The target is a bacterial type I restriction-modification system DNA methylase.

Target sequence: MKKVKLGELVSIQTGKLDANAAVVGGKYPFFTTAKEISWINDYVYDDEVVLVAGNGDLNVKYYKGKFNAYQRTYILSNNSNVRMKYLYYFLDKYIKVLRHQSIGGVIKYIKLNNLSNAQVPMMSIPEQEKIIKNLEKIDYLISKKSQQYTELSKLVKSRYSEEVVA

Starting minibinder: DDEDDVFAEFLVNPLEKVYKQINNSVEFVVEIIEVALEDDEFDVPVDILFKVLKEFKFIFSESQLKRLRKVVDKYKERKKK

In silico complex, binder last:
Amino acid sequence: MKKVKLGELVSIQTGKLDANAAVVGGKYPFFTTAKEISWINDYVYDDEVVLVAGNGDLNVKYYKGKFNAYQRTYILSNNSNVRMKYLYYFLDKYIKVLRHQSIGGVIKYIKLNNLSNAQVPMMSIPEQEKIIKNLEKIDYLISKKSQQYTELSKLVKSRYSEEVVA
Amino acid sequence: DDEDDVFAEFLVNPLEKVYKQINNSVEFVVEIIEVALEDDEFDVPVDILFKVLKEFKFIFSESQLKRLRKVVDKYKERKKK
Repeated sequence: MKKVKLGELVSIQTGKLDANAAVVGGKYPFFTTAKEISWINDYVYDDEVVLVAGNGDLNVKYYKGKFNAYQRTYILSNNSNVRMKYLYYFLDKYIKVLRHQSIGGVIKYIKLNNLSNAQVPMMSIPEQEKIIKNLEKIDYLISKKSQQYTELSKLVKSRYSEEVVA
Repeated sequence: DDEDDVFAEFLVNPLEKVYKQINNSVEFVVEIIEVALEDDEFDVPVDILFKVLKEFKFIFSESQLKRLRKVVDKYKERKKK
């Protein structure tokens, strides 16, 4: 299986804002390094991207649209014949390797070199699209089942709270 | 072949997250597999899917095995066409 360095497939930049730029009720996603998405009223980017937290939770997100980003969030944009959603699934798996390679004591961060040197298994566009299609179906099902589980958990907690009060 | 292997590698993380998030629920994983195999547009060889499931060393109940066998048989029949 042929592999290509991630840095040869994407352009990598960072956001430019401090994390305190977030605005409650903002119009656009503001990608910090947190798992949860913050919001902001102004955007700088309008693209299909993969966002890789450079420190903190060390998470990976996919987004297409208008957004802004924190200065330690890597923004990956297409610079080749690749589907960005394919790279999202690759990086979602590969983040464990990046986490192992991360440096620092209490606060760990991912070096740009380790990100750009990731070896991506290269496939034709139709092959990438088939992998994406099947994984998106799985992700959708996971999302639906997780939502159902969360709703059931709320009902159990509500019933428990009523019993305690009585 | 290579496509199927990459799919298998990419599937491990989503399933691991769900399994761990839902109190290590094998039932939740079974439900996801059932619905996926009932989807006409889902196009993954059964052996690849179960190769991934075997990596987790799940212990399936007799009821769960019956459900999985039934949906697998239907899926294989649809894919022969």

All the structures and binding outcomes here come from computation, and none has been measured.

The first mutant is F28W, in the binder's second helix, where Phe28 rests against target Lys145. Computed binding stays about level, so the starting design remains the template, the best design so far. Trp28 keeps Lys145 and also reaches target Tyr149, but the larger ring brings no apparent benefit.

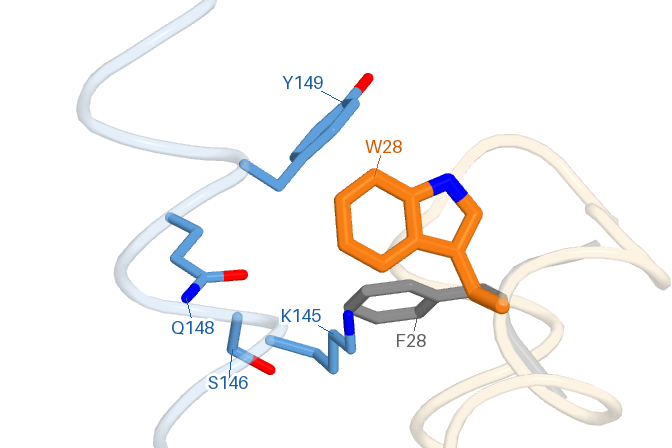
F28W near target Lys145 and Tyr149, with the old side chain in gray, the new one in orange and target residues in blue. The close-ups each come from a single predicted structure, whose polar contacts are dashed; the text follows the consensus of the predictions, so the two can differ.

F28V replaces that same ring beside target Lys145 with a small branched side chain. It is predicted to stabilize the complex and becomes the template. Val28 still touches Lys145, so an aromatic seems unnecessary here. Binder Ile22 and Glu31 now also lie against that lysine, but they do so with Trp28 too, so the contacts don't explain the gain.

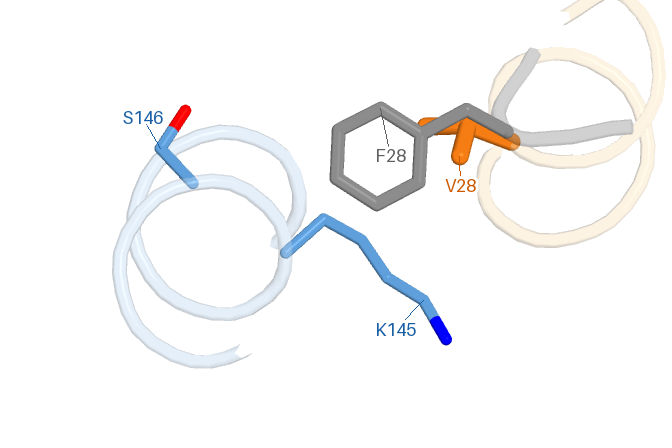
F28V beside target Lys145 and Ser146.

Next come E31M, I32F and E41Q together. In the second helix, Glu31 forms a salt bridge with target Lys145, and Ile32 sits among target Ile138, Leu141, Ile142 and Lys145. Glu41, in the following loop, pairs with target Lys137. Computed binding goes down sharply. Met31 contacts Leu152 instead, Phe32 loses Ile138 and Lys145, and Gln41 hydrogen-bonds to Lys137 through the backbone. Lost charge pairing and a poorly fitting ring are both plausible causes.

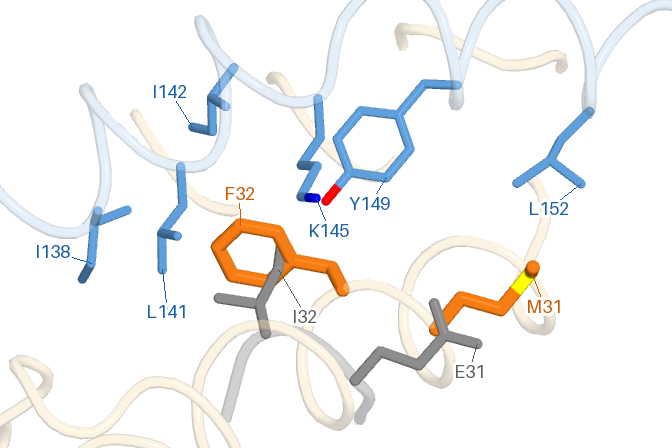
I32F and E31M with target Ile138, Leu141, Ile142, Lys145 and Leu152.

F7L, V35E and F42L span the binder. Phe7, in the first helix, covers target Ile131, Asn134 and Leu135. Val35, in the second, touches target Leu141, and the loop's Phe42 lies on target Asn134, Lys137 and Ile138. This mutant badly underperforms in silico. Glu35 adds a salt bridge to Lys145, but Leu7 loses Ile131 and Leu42 loses Ile138. Thinner hydrophobic coverage may outweigh the new charge pair.

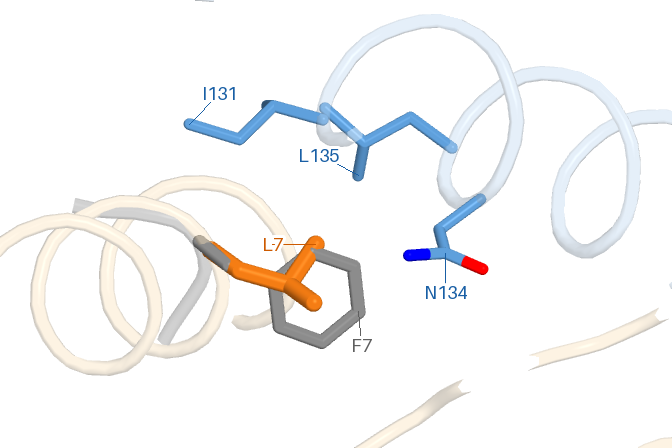
F7L against target Ile131, Asn134 and Leu135.

P14Q changes a first-helix proline that only grazes target Asp92, Asp139 and Ile142. The mutation is computed to be roughly neutral and is not kept. Gln14 leans on target Tyr89 and hydrogen-bonds to Asp139, while binder Glu3 and Val6 give up some packing, which may offset those gains.

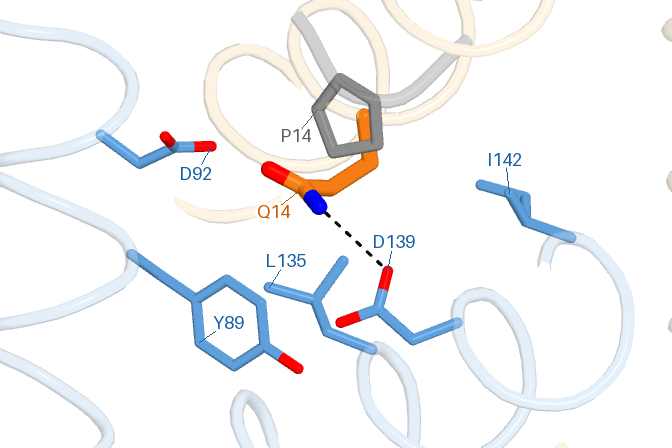
P14Q among target Tyr89, Asp92, Asp139 and Ile142.

The next mutant carries Q21E, N23V and E31R. Around the end of the first helix, Gln21 and Asn23 hydrogen-bond to target Ser146 and Tyr149 respectively, while Glu31 pairs with target Lys145. The combination is computed to be highly unfavorable. The model cannot place this binder reliably, so there are no new contacts to read. Arg31 facing a lysine is a natural suspect, though the hydrogen bonds may matter too.

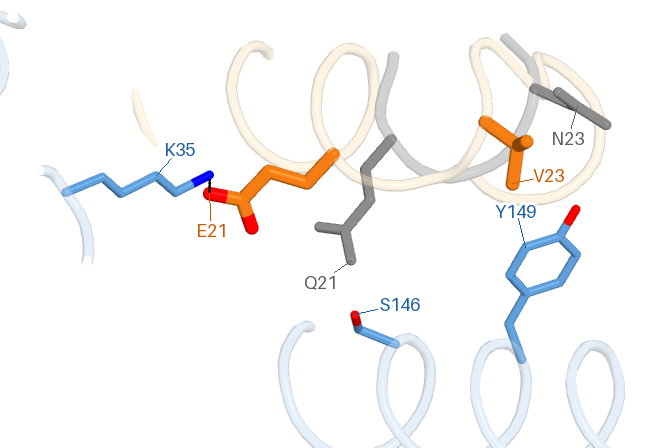
Q21E and N23V near target Lys35, Ser146 and Tyr149.

P14Q and V35E return, this time with V18A. Pro14 makes little contact, its first-helix neighbor Val18 touches target Ile142, and Val35 touches target Leu141. The mutant is predicted to bind more tightly, and all three mutations enter the template. Gln14 again finds Tyr89 and Asp139, and Ala18 still reaches Ile142. Glu35 keeps Leu141 while forming salt bridges with target Lys144 and Lys145. Since P14Q alone is neutral, the added charge pairing is an attractive explanation, but it can't be separated from the smaller residue at 18 or a joint effect.

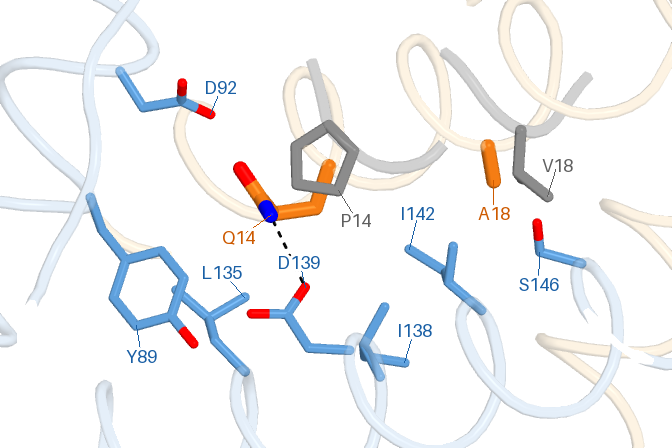
P14Q and V18A with target Tyr89, Asp139 and Ile142.

E3M, F10L and Q21E all fall in the first helix. Glu3 touches target Met1 and Met123 and sits close to the like-charged Glu127. Phe10 nestles among target Tyr86, Tyr89, Phe90, Lys93 and Leu135, and Gln21 hydrogen-bonds to target Ser146. Computed binding hardly moves, and the template stands. Met3 removes the charge repulsion and adds Ile131, whereas Leu10 loses Tyr86 and Phe90 and Glu21 loses the hydrogen bond. These effects may cancel, or each may be small.

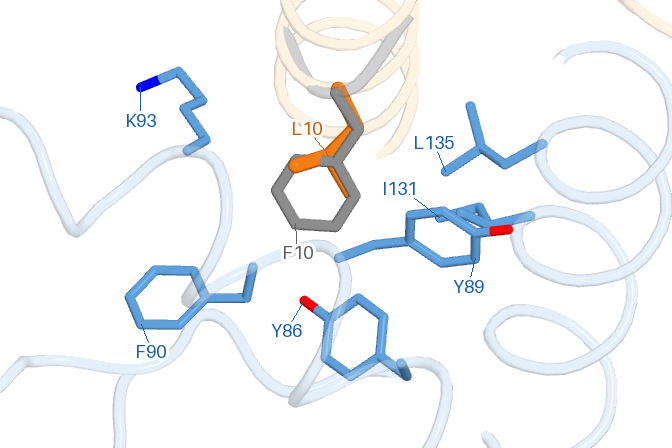
F10L among target Tyr86, Tyr89, Phe90, Lys93 and Leu135.

E31K, on its own, reverses the charge of the binder glutamate paired with target Lys145. It is predicted to destabilize the complex severely, and no trustworthy binding mode emerges. The likely reason is that an attraction becomes a repulsion on a lysine-rich stretch of the target. That fits the earlier mutants containing Met31 and Arg31, both of which also give up this acid.

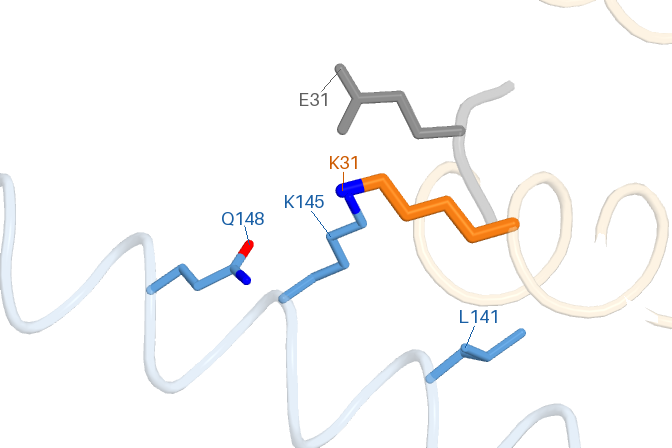
E31K laid onto the earlier design's pose, near target Leu141, Lys145 and Gln148.

Another mutant combines V6I, Q14H and D39E. Val6, early in the first helix, contacts target Met1, Pro121 and Met123. Gln14 engages target Tyr89 and Asp139, and the loop's Asp39 pairs with target Lys137. In silico it performs much like the template, which is retained. Each new residue keeps its predecessor's partners, probably because the chemistry is preserved: a branched hydrophobe, a hydrogen-bond donor and an acid.

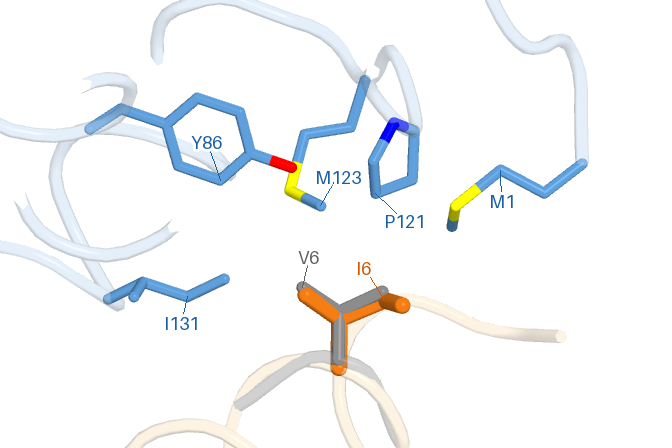
V6I beside target Met1, Pro121 and Met123.

Then come F10E, L15Y and F42T. Phe10 occupies the aromatic patch of target Tyr86, Tyr89 and Phe90, Leu15 in the same helix just brushes target Ile138, and Phe42 covers target Asn134, Lys137 and Ile138. The result is predicted to bind far more weakly, and its placement is too uncertain to interpret. Putting a charge into a largely hydrophobic site is probably costly, although the small Thr42 or bulky Tyr15 could also be responsible.

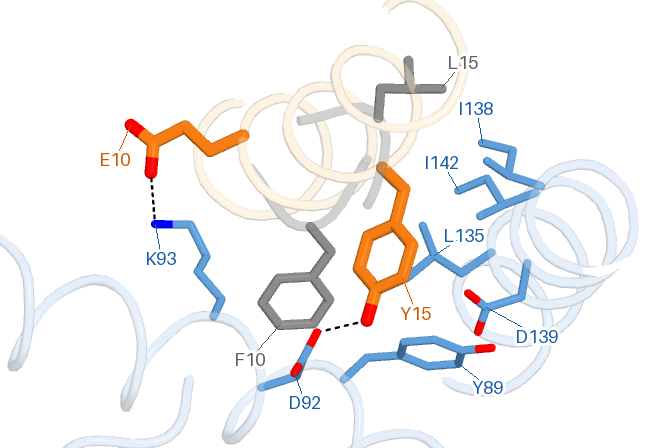
L15Y and F10E near target Tyr89, Lys93, Leu135 and Ile138.

E3M and Q21E are now joined by F7L. Glu3 lies near target Glu127, Phe7 spans target Ile131, Asn134 and Leu135, and Gln21 bonds to target Ser146. Computed binding is essentially unchanged, and so is the template. Met3 picks up Ile131, Leu7 holds only Ile131, and Glu21 again lets go of Ser146. With Leu7 tolerated here and Glu35 already in the template, F42L becomes the leading suspect in the earlier F7L, V35E and F42L mutant, though the backgrounds differ.

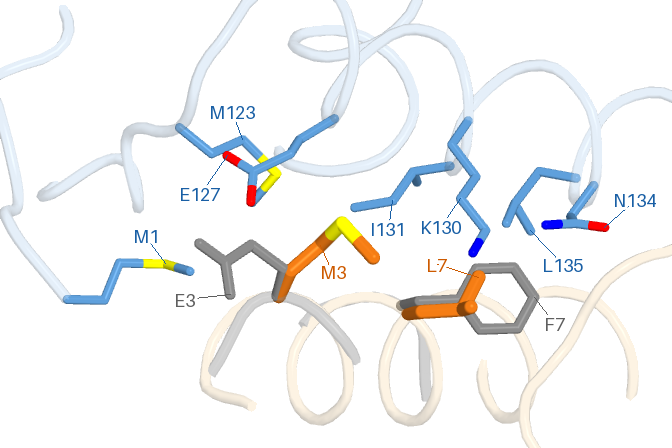
E3M and F7L with target Met123, Glu127, Ile131, Asn134 and Leu135.

L11V, L15I and F42I each swap one hydrophobe for another. In the first helix, Leu11 contacts target Leu135 and Ile138, and Leu15 skims Ile138. Phe42 lies across target Asn134, Lys137 and Ile138. Computed binding goes down steeply. Val11 loses Leu135, Ile15 remains peripheral, and Ile42 keeps only Lys137. The smaller side chains seem to underfill the middle of the interface. Every mutant lacking Phe42 fares much worse, although none changes it alone.

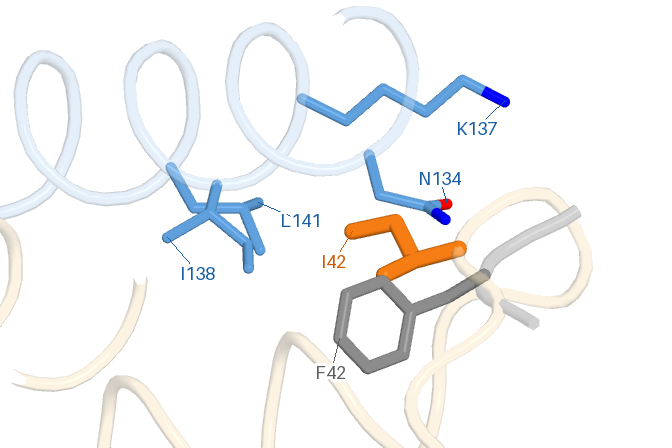
F42I facing target Asn134, Lys137, Ile138 and Leu141.

A18V restores the original valine, alongside the loop mutations E41I and D43S. Ala18 touches target Ile142, Glu41 pairs with target Lys137, and Asp43 pairs with target Lys130 while its backbone hydrogen-bonds to Asn134. This set is computed to be unfavorable. Val18 still meets Ile142, Ile41 contacts target Lys133, and Ser43 keeps only the backbone bond. The loss of both salt bridges could account for it, as could the extra bulk at 18.

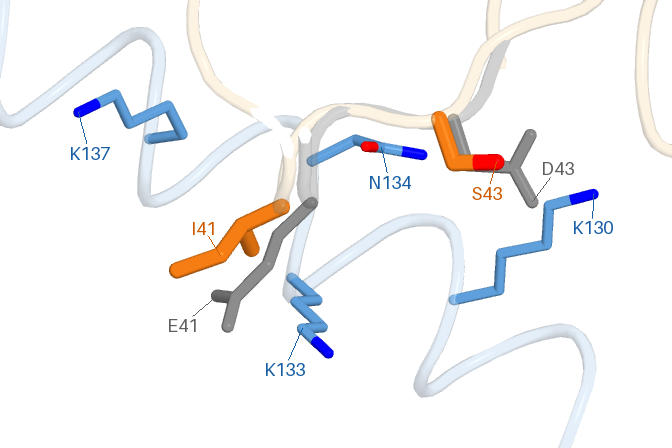
D43S and E41I near target Lys130, Lys133, Asn134 and Lys137.

D43V alone replaces the loop aspartate that engages target Lys130 and Asn134. It neither outperforms nor underperforms in silico, so the template stays. Val43 loses the salt bridge but keeps the backbone hydrogen bond. The Lys130 pairing therefore looks dispensable, which points toward E41I or A18V as the trouble in the previous mutant.

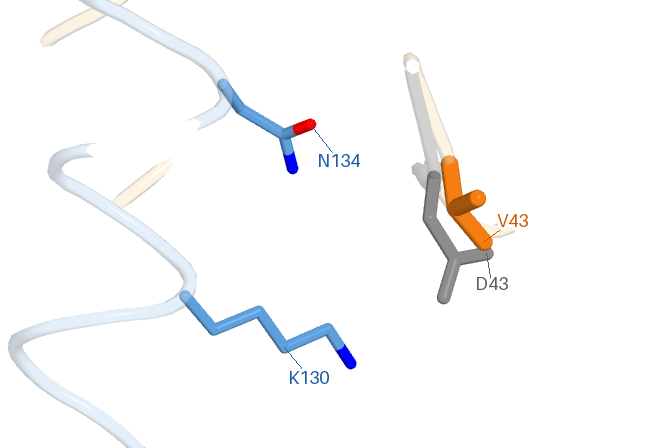
D43V beside target Lys130 and Asn134.

The best design overall carries P14Q, V18A, F28V and V35E. It has a confidently modelled interface and is predicted to bind much more tightly than the starting design.

Final sequence: DDEDDVFAEFLVNQLEKAYKQINNSVEVVVEIIEEALEDDEFDVPVDILFKVLKEFKFIFSESQLKRLRKVVDKYKERKKK

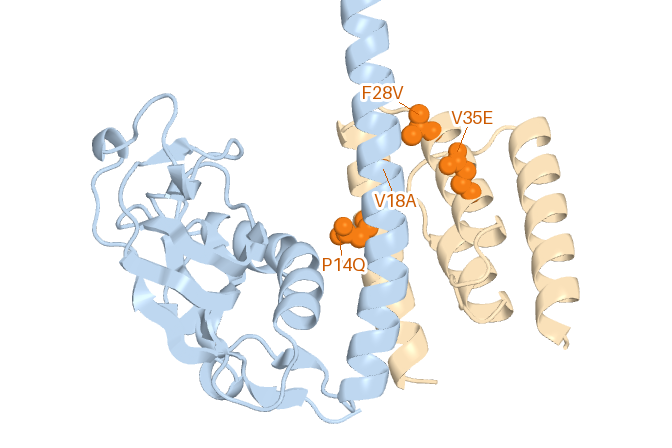
The whole final complex, with the target in pale blue, the binder in pale orange and side chains that differ from the start as orange spheres.

Against this target, the predictions favor a well-filled hydrophobic center with acids along its lysine-rich edge. Binder Phe42, Leu11 and Ile32 converge on target Ile138, and Phe10 covers the patch around Tyr86, Tyr89 and Phe90. The evidence here comes from combined mutations, but it argues for keeping the ring at 42, leucine at 11 and isoleucine at 32. Positions 7 and 10 can take leucine when accompanied by Met3 and Glu21, while a charge at 10 looks risky.

The clearest charge preference is for Glu31 opposite target Lys145, and a basic residue there is the thing to avoid. The predictions also support Glu35 by target Lys144 and Lys145 and, less directly, Glu41 by Lys137. Either acid appears to serve at 39, and position 43 needs no charge.

Extra bulk is not rewarded at 28, where valine beats both aromatics in silico, and alanine is enough at 18. Position 14 accepts a hydrogen-bond donor toward target Asp139, though that alone does not raise computed binding.